# Nanobody mutations against a Strongyloididae CAP domain-containing protein

The target is a CAP domain-containing protein from Strongyloididae, or possibly one domain of it: MKKYFLIFFIFFFQVLSQDNNITLCNDHFMTSYLRDYVVWYHNQKRLSLSTKNTCLPIAKKLNELTYDCNLENTAVNASMSCKLELYDDDEIGENLYMGNNALDYIYNVNDALERWWTQHINLESIYFNHTHNILNFGQMAWADSLRVGCAVKTCNTKTLFICHYQPRGNIVGEPIYNIETQCSNGTNCKSFNGNFCNNITGYC

The starting nanobody, numbered sequentially rather than by an antibody scheme, is: QVQLVESGGGLVQAGGSLRLSCAASGSTFSDYNNGWYRQAPGKQRELVAAIFQPGFIGYADSVKGRFTLSRDNAKNTVYLQMNSLKPEDTAVYYCNVFSEEQYWGQGTQVTVSS

Predicted structure:
Amino acid sequence: MKKYFLIFFIFFFQVLSQDNNITLCNDHFMTSYLRDYVVWYHNQKRLSLSTKNTCLPIAKKLNELTYDCNLENTAVNASMSCKLELYDDDEIGENLYMGNNALDYIYNVNDALERWWTQHINLESIYFNHTHNILNFGQMAWADSLRVGCAVKTCNTKTLFICHYQPRGNIVGEPIYNIETQCSNGTNCKSFNGNFCNNITGYC
Amino acid sequence: QVQLVESGGGLVQAGGSLRLSCAASGSTFSDYNNGWYRQAPGKQRELVAAIFQPGFIGYADSVKGRFTLSRDNAKNTVYLQMNSLKPEDTAVYYCNVFSEEQYWGQGTQVTVSS
Repeated sequence: MKKYFLIFFIFFFQVLSQDNNITLCNDHFMTSYLRDYVVWYHNQKRLSLSTKNTCLPIAKKLNELTYDCNLENTAVNASMSCKLELYDDDEIGENLYMGNNALDYIYNVNDALERWWTQHINLESIYFNHTHNILNFGQMAWADSLRVGCAVKTCNTKTLFICHYQPRGNIVGEPIYNIETQCSNGTNCKSFNGNFCNNITGYC
Repeated sequence: QVQLVESGGGLVQAGGSLRLSCAASGSTFSDYNNGWYRQAPGKQRELVAAIFQPGFIGYADSVKGRFTLSRDNAKNTVYLQMNSLKPEDTAVYYCNVFSEEQYWGQGTQVTVSS
């Protein structure tokens, strides 16, 4: 009767959950929703670099990022200090953020992603240089990066958010991405407070 | 100032359905990210579902396949259709919008009896 059916159902579920454990990311604060949002945000912004209506130099198509649970683990390890400190592994790209709202991770994650991407207003050359305050944008837009994994953590009254990337970006003297075409001279650069595109430099 | 008005909460039997609505005034939903959160007694507030610009829709794992988020831009209203409700869905549900600032509704109680 129903009891035997329930017993068989429970046994079947246990077998399936064992198989699924091999692929799970471990950090319970980075929910599947946050992971999906991080990947979606990166990929839609990276795709936008290839449209002819941006104020940035038009990119050849960038790789789509995929979420990587090993990079999530390195981001979790990096978060343990609760400080904005560079991770000690030069093969891993890293973006760091500390927000003032410990109660709402998705708002802090969104604010981080927006602030990181908005650094593009400082772009003066497609070739990466530390002196132009584009470290976060450079890594997000780095054409050759393939994978991202992140951690979010409450640190007292603040939220620490860290993303790790591989292959790492922001290699001095290398291009952030390969240019397909320069922007058109006089194009209104909505993202630069109404500045106009300079078709000689390709920047606003 | 954005004001948010939730409606549609109430008491429902397990397995039942409810549809929550959130209407905005003073702003247009299509210009913001927006979502639904819930808070059960003694627990932290959690994200249930959200729409992010230009069109990302995401759900918490606990509600995937049972809840559907939608937005009617002409009516400036966000809906949360909640099907196959369970006692663990009992909570105060909050509508929210944000961009550079956050705005919250007052919340609507959903109670699912077994």

None of these binders has been made or tested, so all structures and binding effects are predictions.

## Mutant 1

Problem: How does G58->L, in the binder's CDR2, compare with the starting baseline?

Solution: It is predicted to be advantageous. Glycine only grazes target Y33, whereas leucine packs against both Y33 and I106, probably filling a hydrophobic gap. Elsewhere, binder W104 gains contact with target L103, binder D61 loses its hydrogen bond to target S32, and binder F98 leaves target N110. This mutant becomes the baseline.

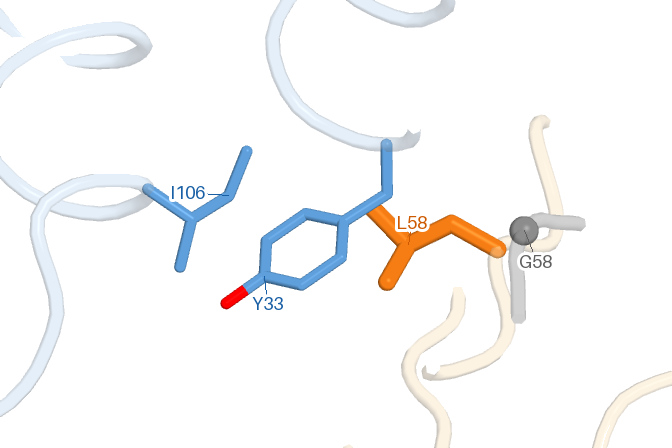
G58->L beside target Y33 and I106, with the old side chain gray, the new one orange and target residues blue. Throughout, dashed lines are the polar contacts of just the one model drawn; the text goes by what most predictions agree on, which may be fewer bonds.

## Mutant 2

Problem: What follows from combining P54->F in CDR2 with F98->N in CDR3?

Solution: The result is a large predicted loss. In the baseline, P54 rests against target W40 and F98 against target Y107, but the mutant cannot be placed reliably. Added bulk at 54, the missing ring at 98, or both could be responsible. The baseline stays.

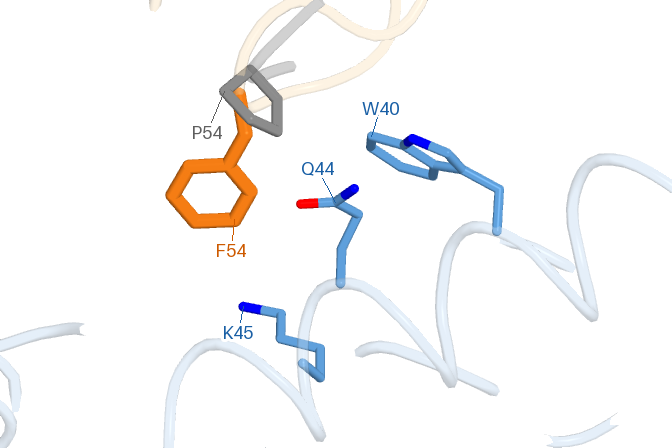
P54->F with target W40, Q44 and K45.

## Mutant 3

Problem: How does the binder fare with I57->K in CDR2 and F98->W in CDR3?

Solution: Predicted binding is essentially unchanged. Neither isoleucine nor lysine at 57 keeps a lasting contact with the target, which may be why a charge is accepted there. W98 preserves the packing on target Y107 and also reaches N110, without evident benefit. Neither mutation is kept.

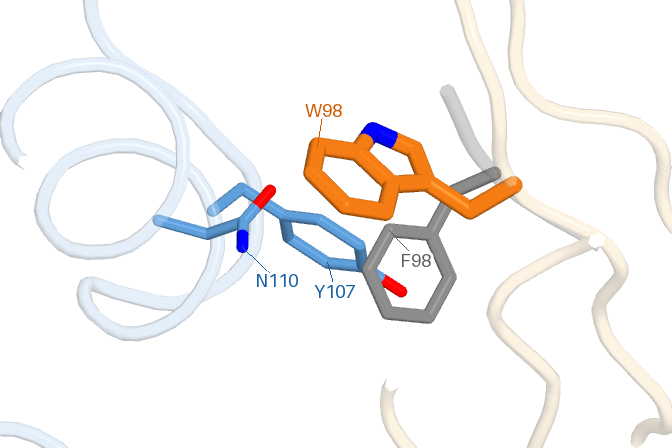
F98->W with target Y107 and N110.

## Mutant 4

Problem: What is the effect of F52->K in CDR2 together with Q102->W in CDR3?

Solution: The pair is predicted to be severely damaging. Baseline F52 sits among target Y37, I106 and N110, and Q102 lies against target Y107. The mutant has no dependable binding mode. Burying lysine's charge in a largely hydrophobic site is plausibly costly, but the bulky tryptophan could also contribute. Both mutations are dropped.

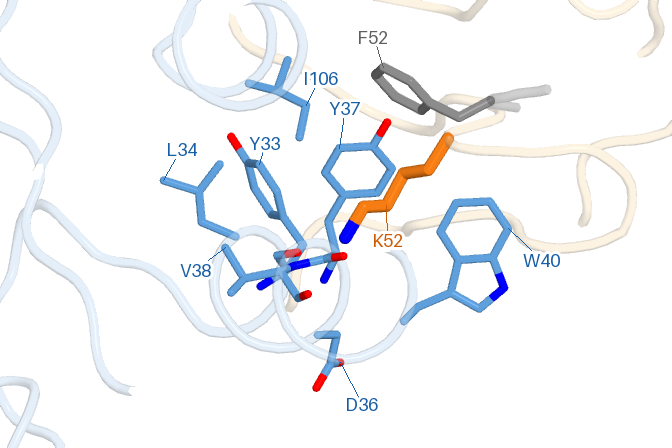
F52->K, laid onto the baseline pose, with target residues including Y33, Y37, W40 and I106.

## Mutant 5

Problem: Does P54->Y, alone in CDR2, alter predicted binding?

Solution: This mutant is expected to be a weaker binder. Like proline, tyrosine packs on target W40, and it adds a hydrogen bond to target E114. The contacts do not explain the loss, though the loop may struggle to accommodate a large ring. Proline stays.

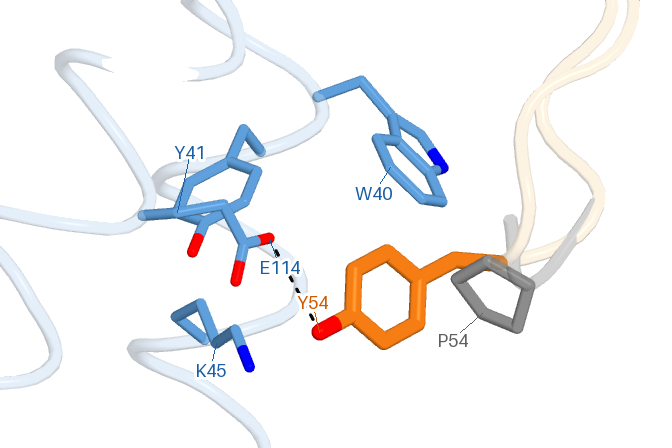
P54->Y, with the old binder laid onto the new pose, near target W40, Y41, K45 and E114.

## Mutant 6

Problem: What happens when CDR2 takes both F52->L and F56->V?

Solution: Predicted binding is sharply reduced. In the baseline, F52 meets target Y37, I106 and N110, while F56 covers D36, Y37 and W40 on a target helix. With both rings replaced, no convincing complex emerges. The smaller, branched side chains may fit these surfaces poorly, but their effects cannot be separated. The baseline holds.

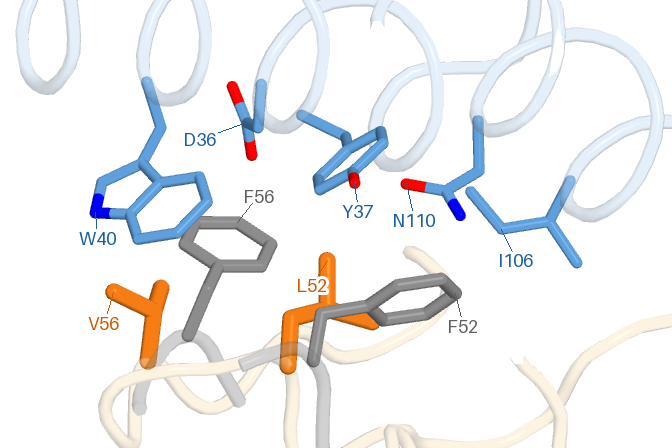
F52->L and F56->V with target D36, Y37, W40, I106 and N110.

## Mutant 7

Problem: How do F52->Y and F56->L act together in CDR2?

Solution: They bring a large predicted loss. The two phenylalanines share target Y37 in the baseline, and without them the binder's position is uncertain. Tyrosine may push a hydroxyl into a tight space near target I106, while leucine lacks a flat face for target W40. Either could matter, and neither is retained.

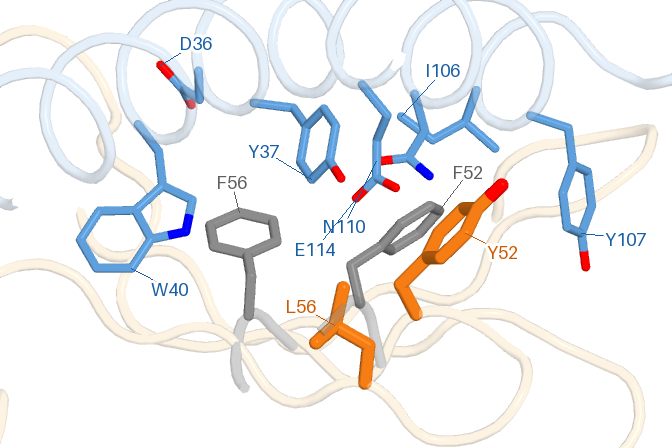
F52->Y and F56->L with target residues including Y37, W40, I106 and N110.

## Mutant 8

Problem: What does F98->W do in CDR3 on its own?

Solution: It is predicted to be tolerated, with no clear gain. Tryptophan packs against target Y107 as phenylalanine does, and the N110 contact of mutant 3 does not recur. Either aromatic ring appears to serve here. The baseline keeps F98.

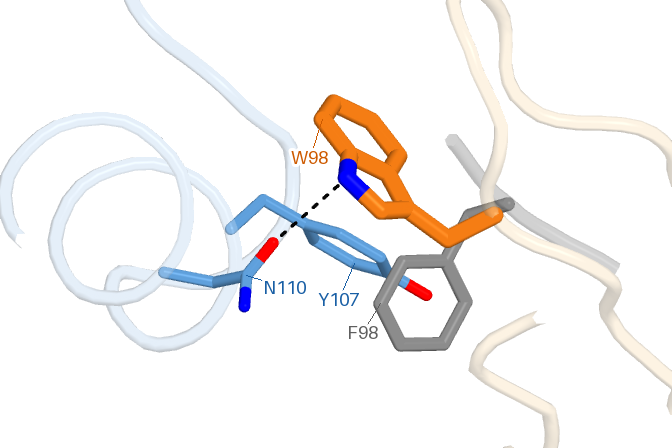
F98->W beside target Y107 and N110.

## Mutant 9

Problem: How does F56->M in CDR2 compare with the baseline?

Solution: Predicted binding is reduced. Methionine holds on to target W40 but gives up phenylalanine's contacts with D36 and Y37. Binder L58 also trades target Y33 for Y37. A slender chain seems unable to cover this helix as a broad ring does, so F56 remains.

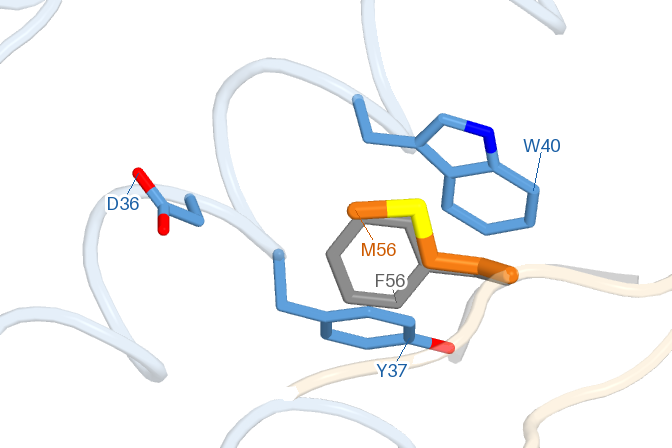
F56->M with target D36, Y37 and W40.

## Mutant 10

Problem: What comes of Q53->I in CDR2?

Solution: The mutation is predicted to be neutral. Glutamine and isoleucine both only brush target W40, so the more hydrophobic side chain probably finds little to bury itself against. It is not carried forward.

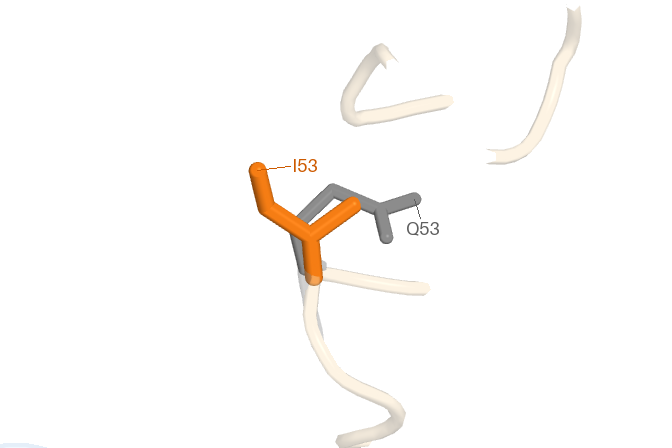
Q53->I, with no target residue close enough to be drawn.

## Mutant 11

Problem: How does the binder respond to N33->D in its CDR1?

Solution: The change is predicted to be damaging. Both side chains make only marginal contact with target N110, so the contacts offer no explanation. One possibility is that aspartate's charge loses water at the interface edge without finding a partner. Asparagine stays.

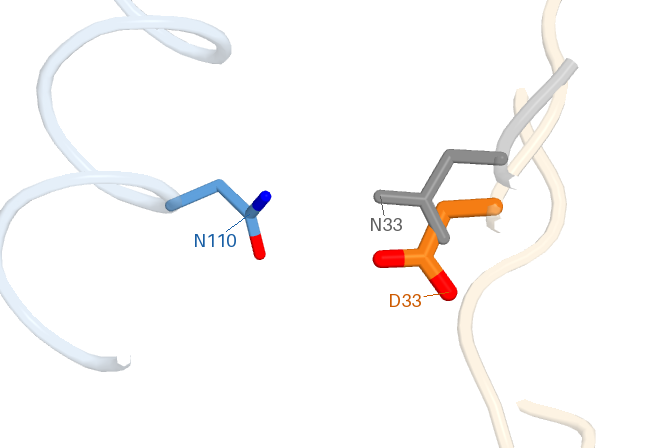
N33->D beside target N110.

## Mutant 12

Problem: What is the outcome of F52->M alone in CDR2?

Solution: It gives a large predicted gain. Methionine touches the same target residues as phenylalanine: Y37, I106 and N110. Meanwhile, binder L47 replaces binder Y37 against target D104. The contacts alone do not account for so large an effect, but a flexible, unbranched, hydrophobic chain may fit this site better than a rigid ring. The baseline now carries G58->L and F52->M.

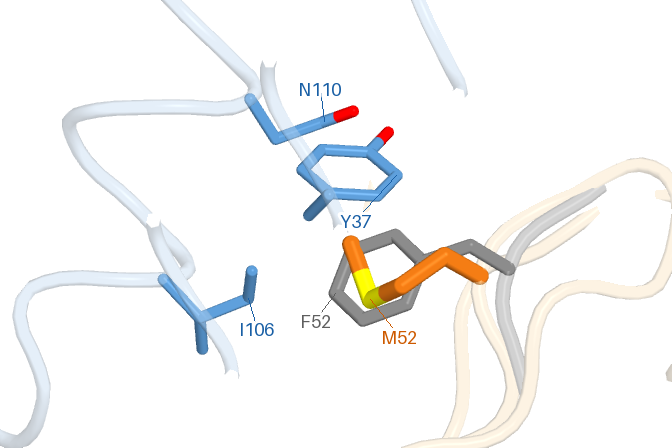
F52->M among target Y37, I106 and N110.

## Mutant 13

Problem: Against this baseline, how does F56->I in CDR2 fare?

Solution: It is expected to be a much weaker binder. Isoleucine keeps target D36 and Y37 and picks up Y33, but loses W40. Taken with mutant 9, this suggests that hydrophobicity is not enough and that phenylalanine's ring suits the span from D36 to W40. The mutation is discarded.

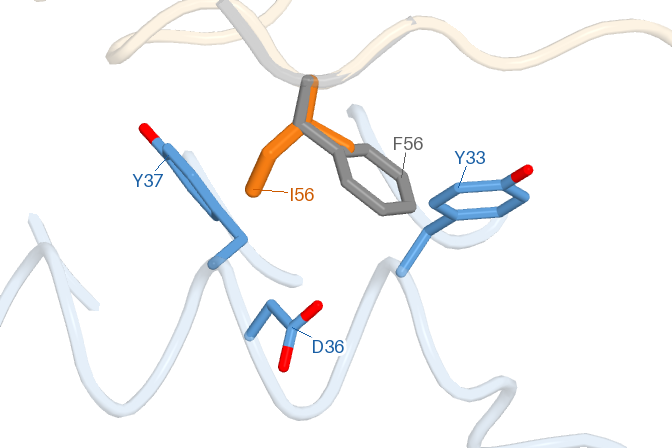
F56->I, with the old binder laid onto the new pose, beside target Y33, D36 and Y37.

## Mutant 14

Problem: What results from the neighboring CDR2 mutations Q53->L and P54->G?

Solution: Predicted binding is improved. Position 53 still only skims target W40, and position 54 goes from packing on that residue to scarcely meeting it, so added contact is not the explanation. Glycine may let the loop settle more comfortably, but neither mutation is tried alone and the credit cannot be assigned. Both join the baseline.

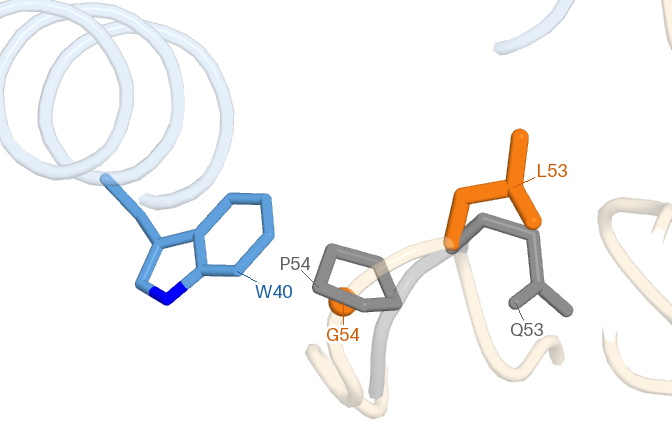
Q53->L and P54->G near target W40.

## Mutant 15

Problem: What does G54->D do in this CDR2 loop?

Solution: The outcome is a predicted loss. Aspartate packs against target W40, which glycine hardly reaches. Pressing a carboxylate against an aromatic ring may be unfavorable, or the loop may need glycine's backbone freedom. G54 is retained.

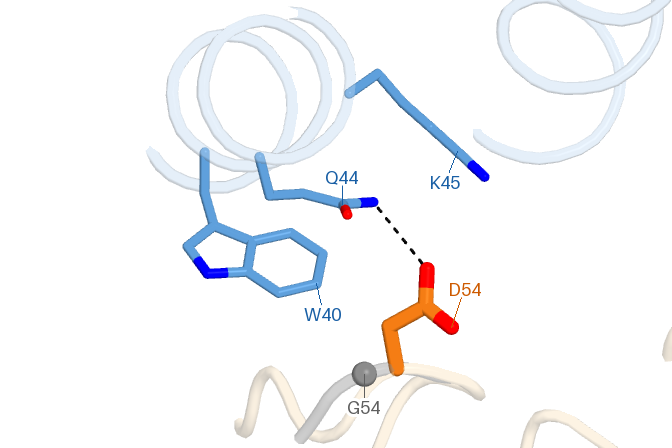
G54->D with target W40, Q44 and K45.

## Mutant 16

Problem: Does S99->N in CDR3 make a difference?

Solution: It is predicted to be tolerated, leaving binding about the same. Serine and asparagine are both small and polar, and each makes only glancing contact with target Y107. The position seems peripheral, and the baseline is unchanged.

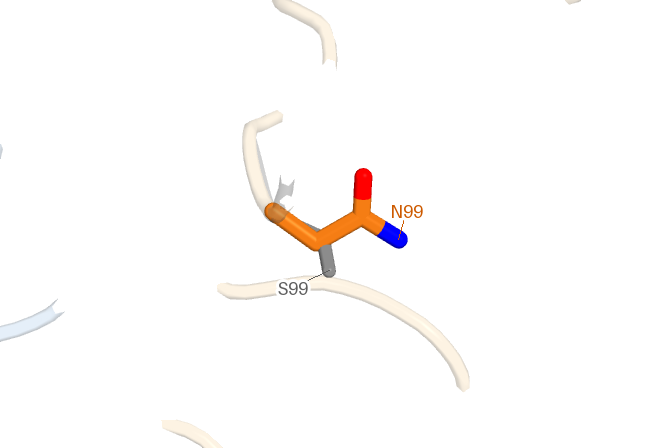
S99->N, with no target residue near enough to be drawn.

## Mutant 17

Problem: What happens with the binder's N33->Y in CDR1 plus G54->L in CDR2?

Solution: The combination is predicted to be strongly damaging, and the binder shifts on the target. Both original residues make only faint contact, N33 with target N110 and G54 with target W40. The new tyrosine packs on target I106 and Y107, and the leucine on W40 and Y41.

Binder Y37 gains a hydrogen bond to target D104, while binder L53 packs on target Y41 and forms a backbone hydrogen bond to target Y37. However, binder L47, M52 and L58 lose target D104, N110 and I106, respectively. The added bulk, from either mutation or both, may lever the binder out of a better fit. Neither is kept.

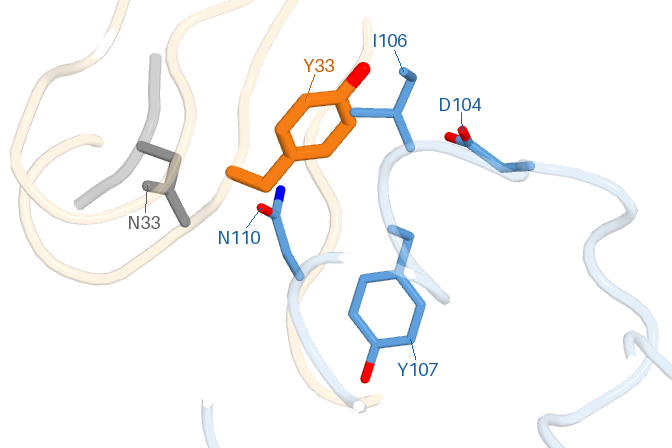
N33->Y with target D104, I106, Y107 and N110.

## The resulting design

The best design overall is mutant 14, which carries F52->M, Q53->L, P54->G and G58->L: QVQLVESGGGLVQAGGSLRLSCAASGSTFSDYNNGWYRQAPGKQRELVAAIMLGGFILYADSVKGRFTLSRDNAKNTVYLQMNSLKPEDTAVYYCNVFSEEQYWGQGTQVTVSS

It is expected to be a much stronger binder than the starting nanobody, and its interface is modelled with confidence.

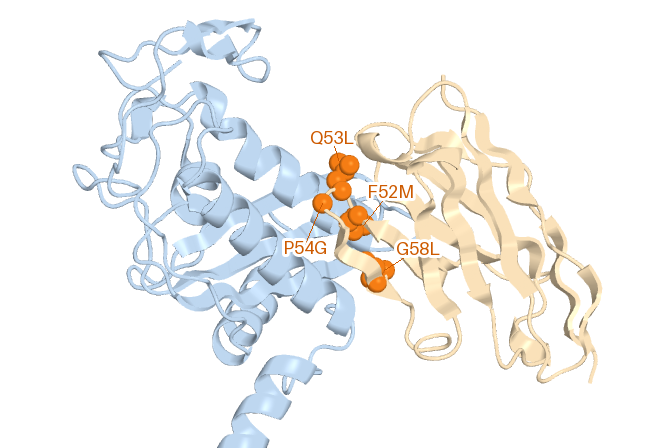
The final complex, with the target pale blue, the binder pale orange and the side chains that differ from the start as orange spheres.

## What this target wants from a binder

The predictions favor hydrophobic packing from CDR2 onto the target's helices. Binder position 52 does best with flexible methionine against target Y37, I106 and N110. Position 56 favors phenylalanine across target D36, Y37 and W40, and position 58 favors leucine over glycine against target Y33 and I106. Leucine at 53 with glycine at 54 is favored as a pair.

CDR3 gathers around target Y107, with an aromatic ring at 98, packing from Q102 and a backbone hydrogen bond from E100. In the binder's framework, Y37 and W104 pack on target L103, and L47 on target Y33 and D104.

The predictions argue against methionine or isoleucine at binder position 56, tyrosine or aspartate at 54, and aspartate at 33. Lysine, leucine or tyrosine at 52, and the other substitutions in heavily damaging pairs, are suspect but not individually shown to be at fault. Throughout, a good fit appears to matter more than extra contacts.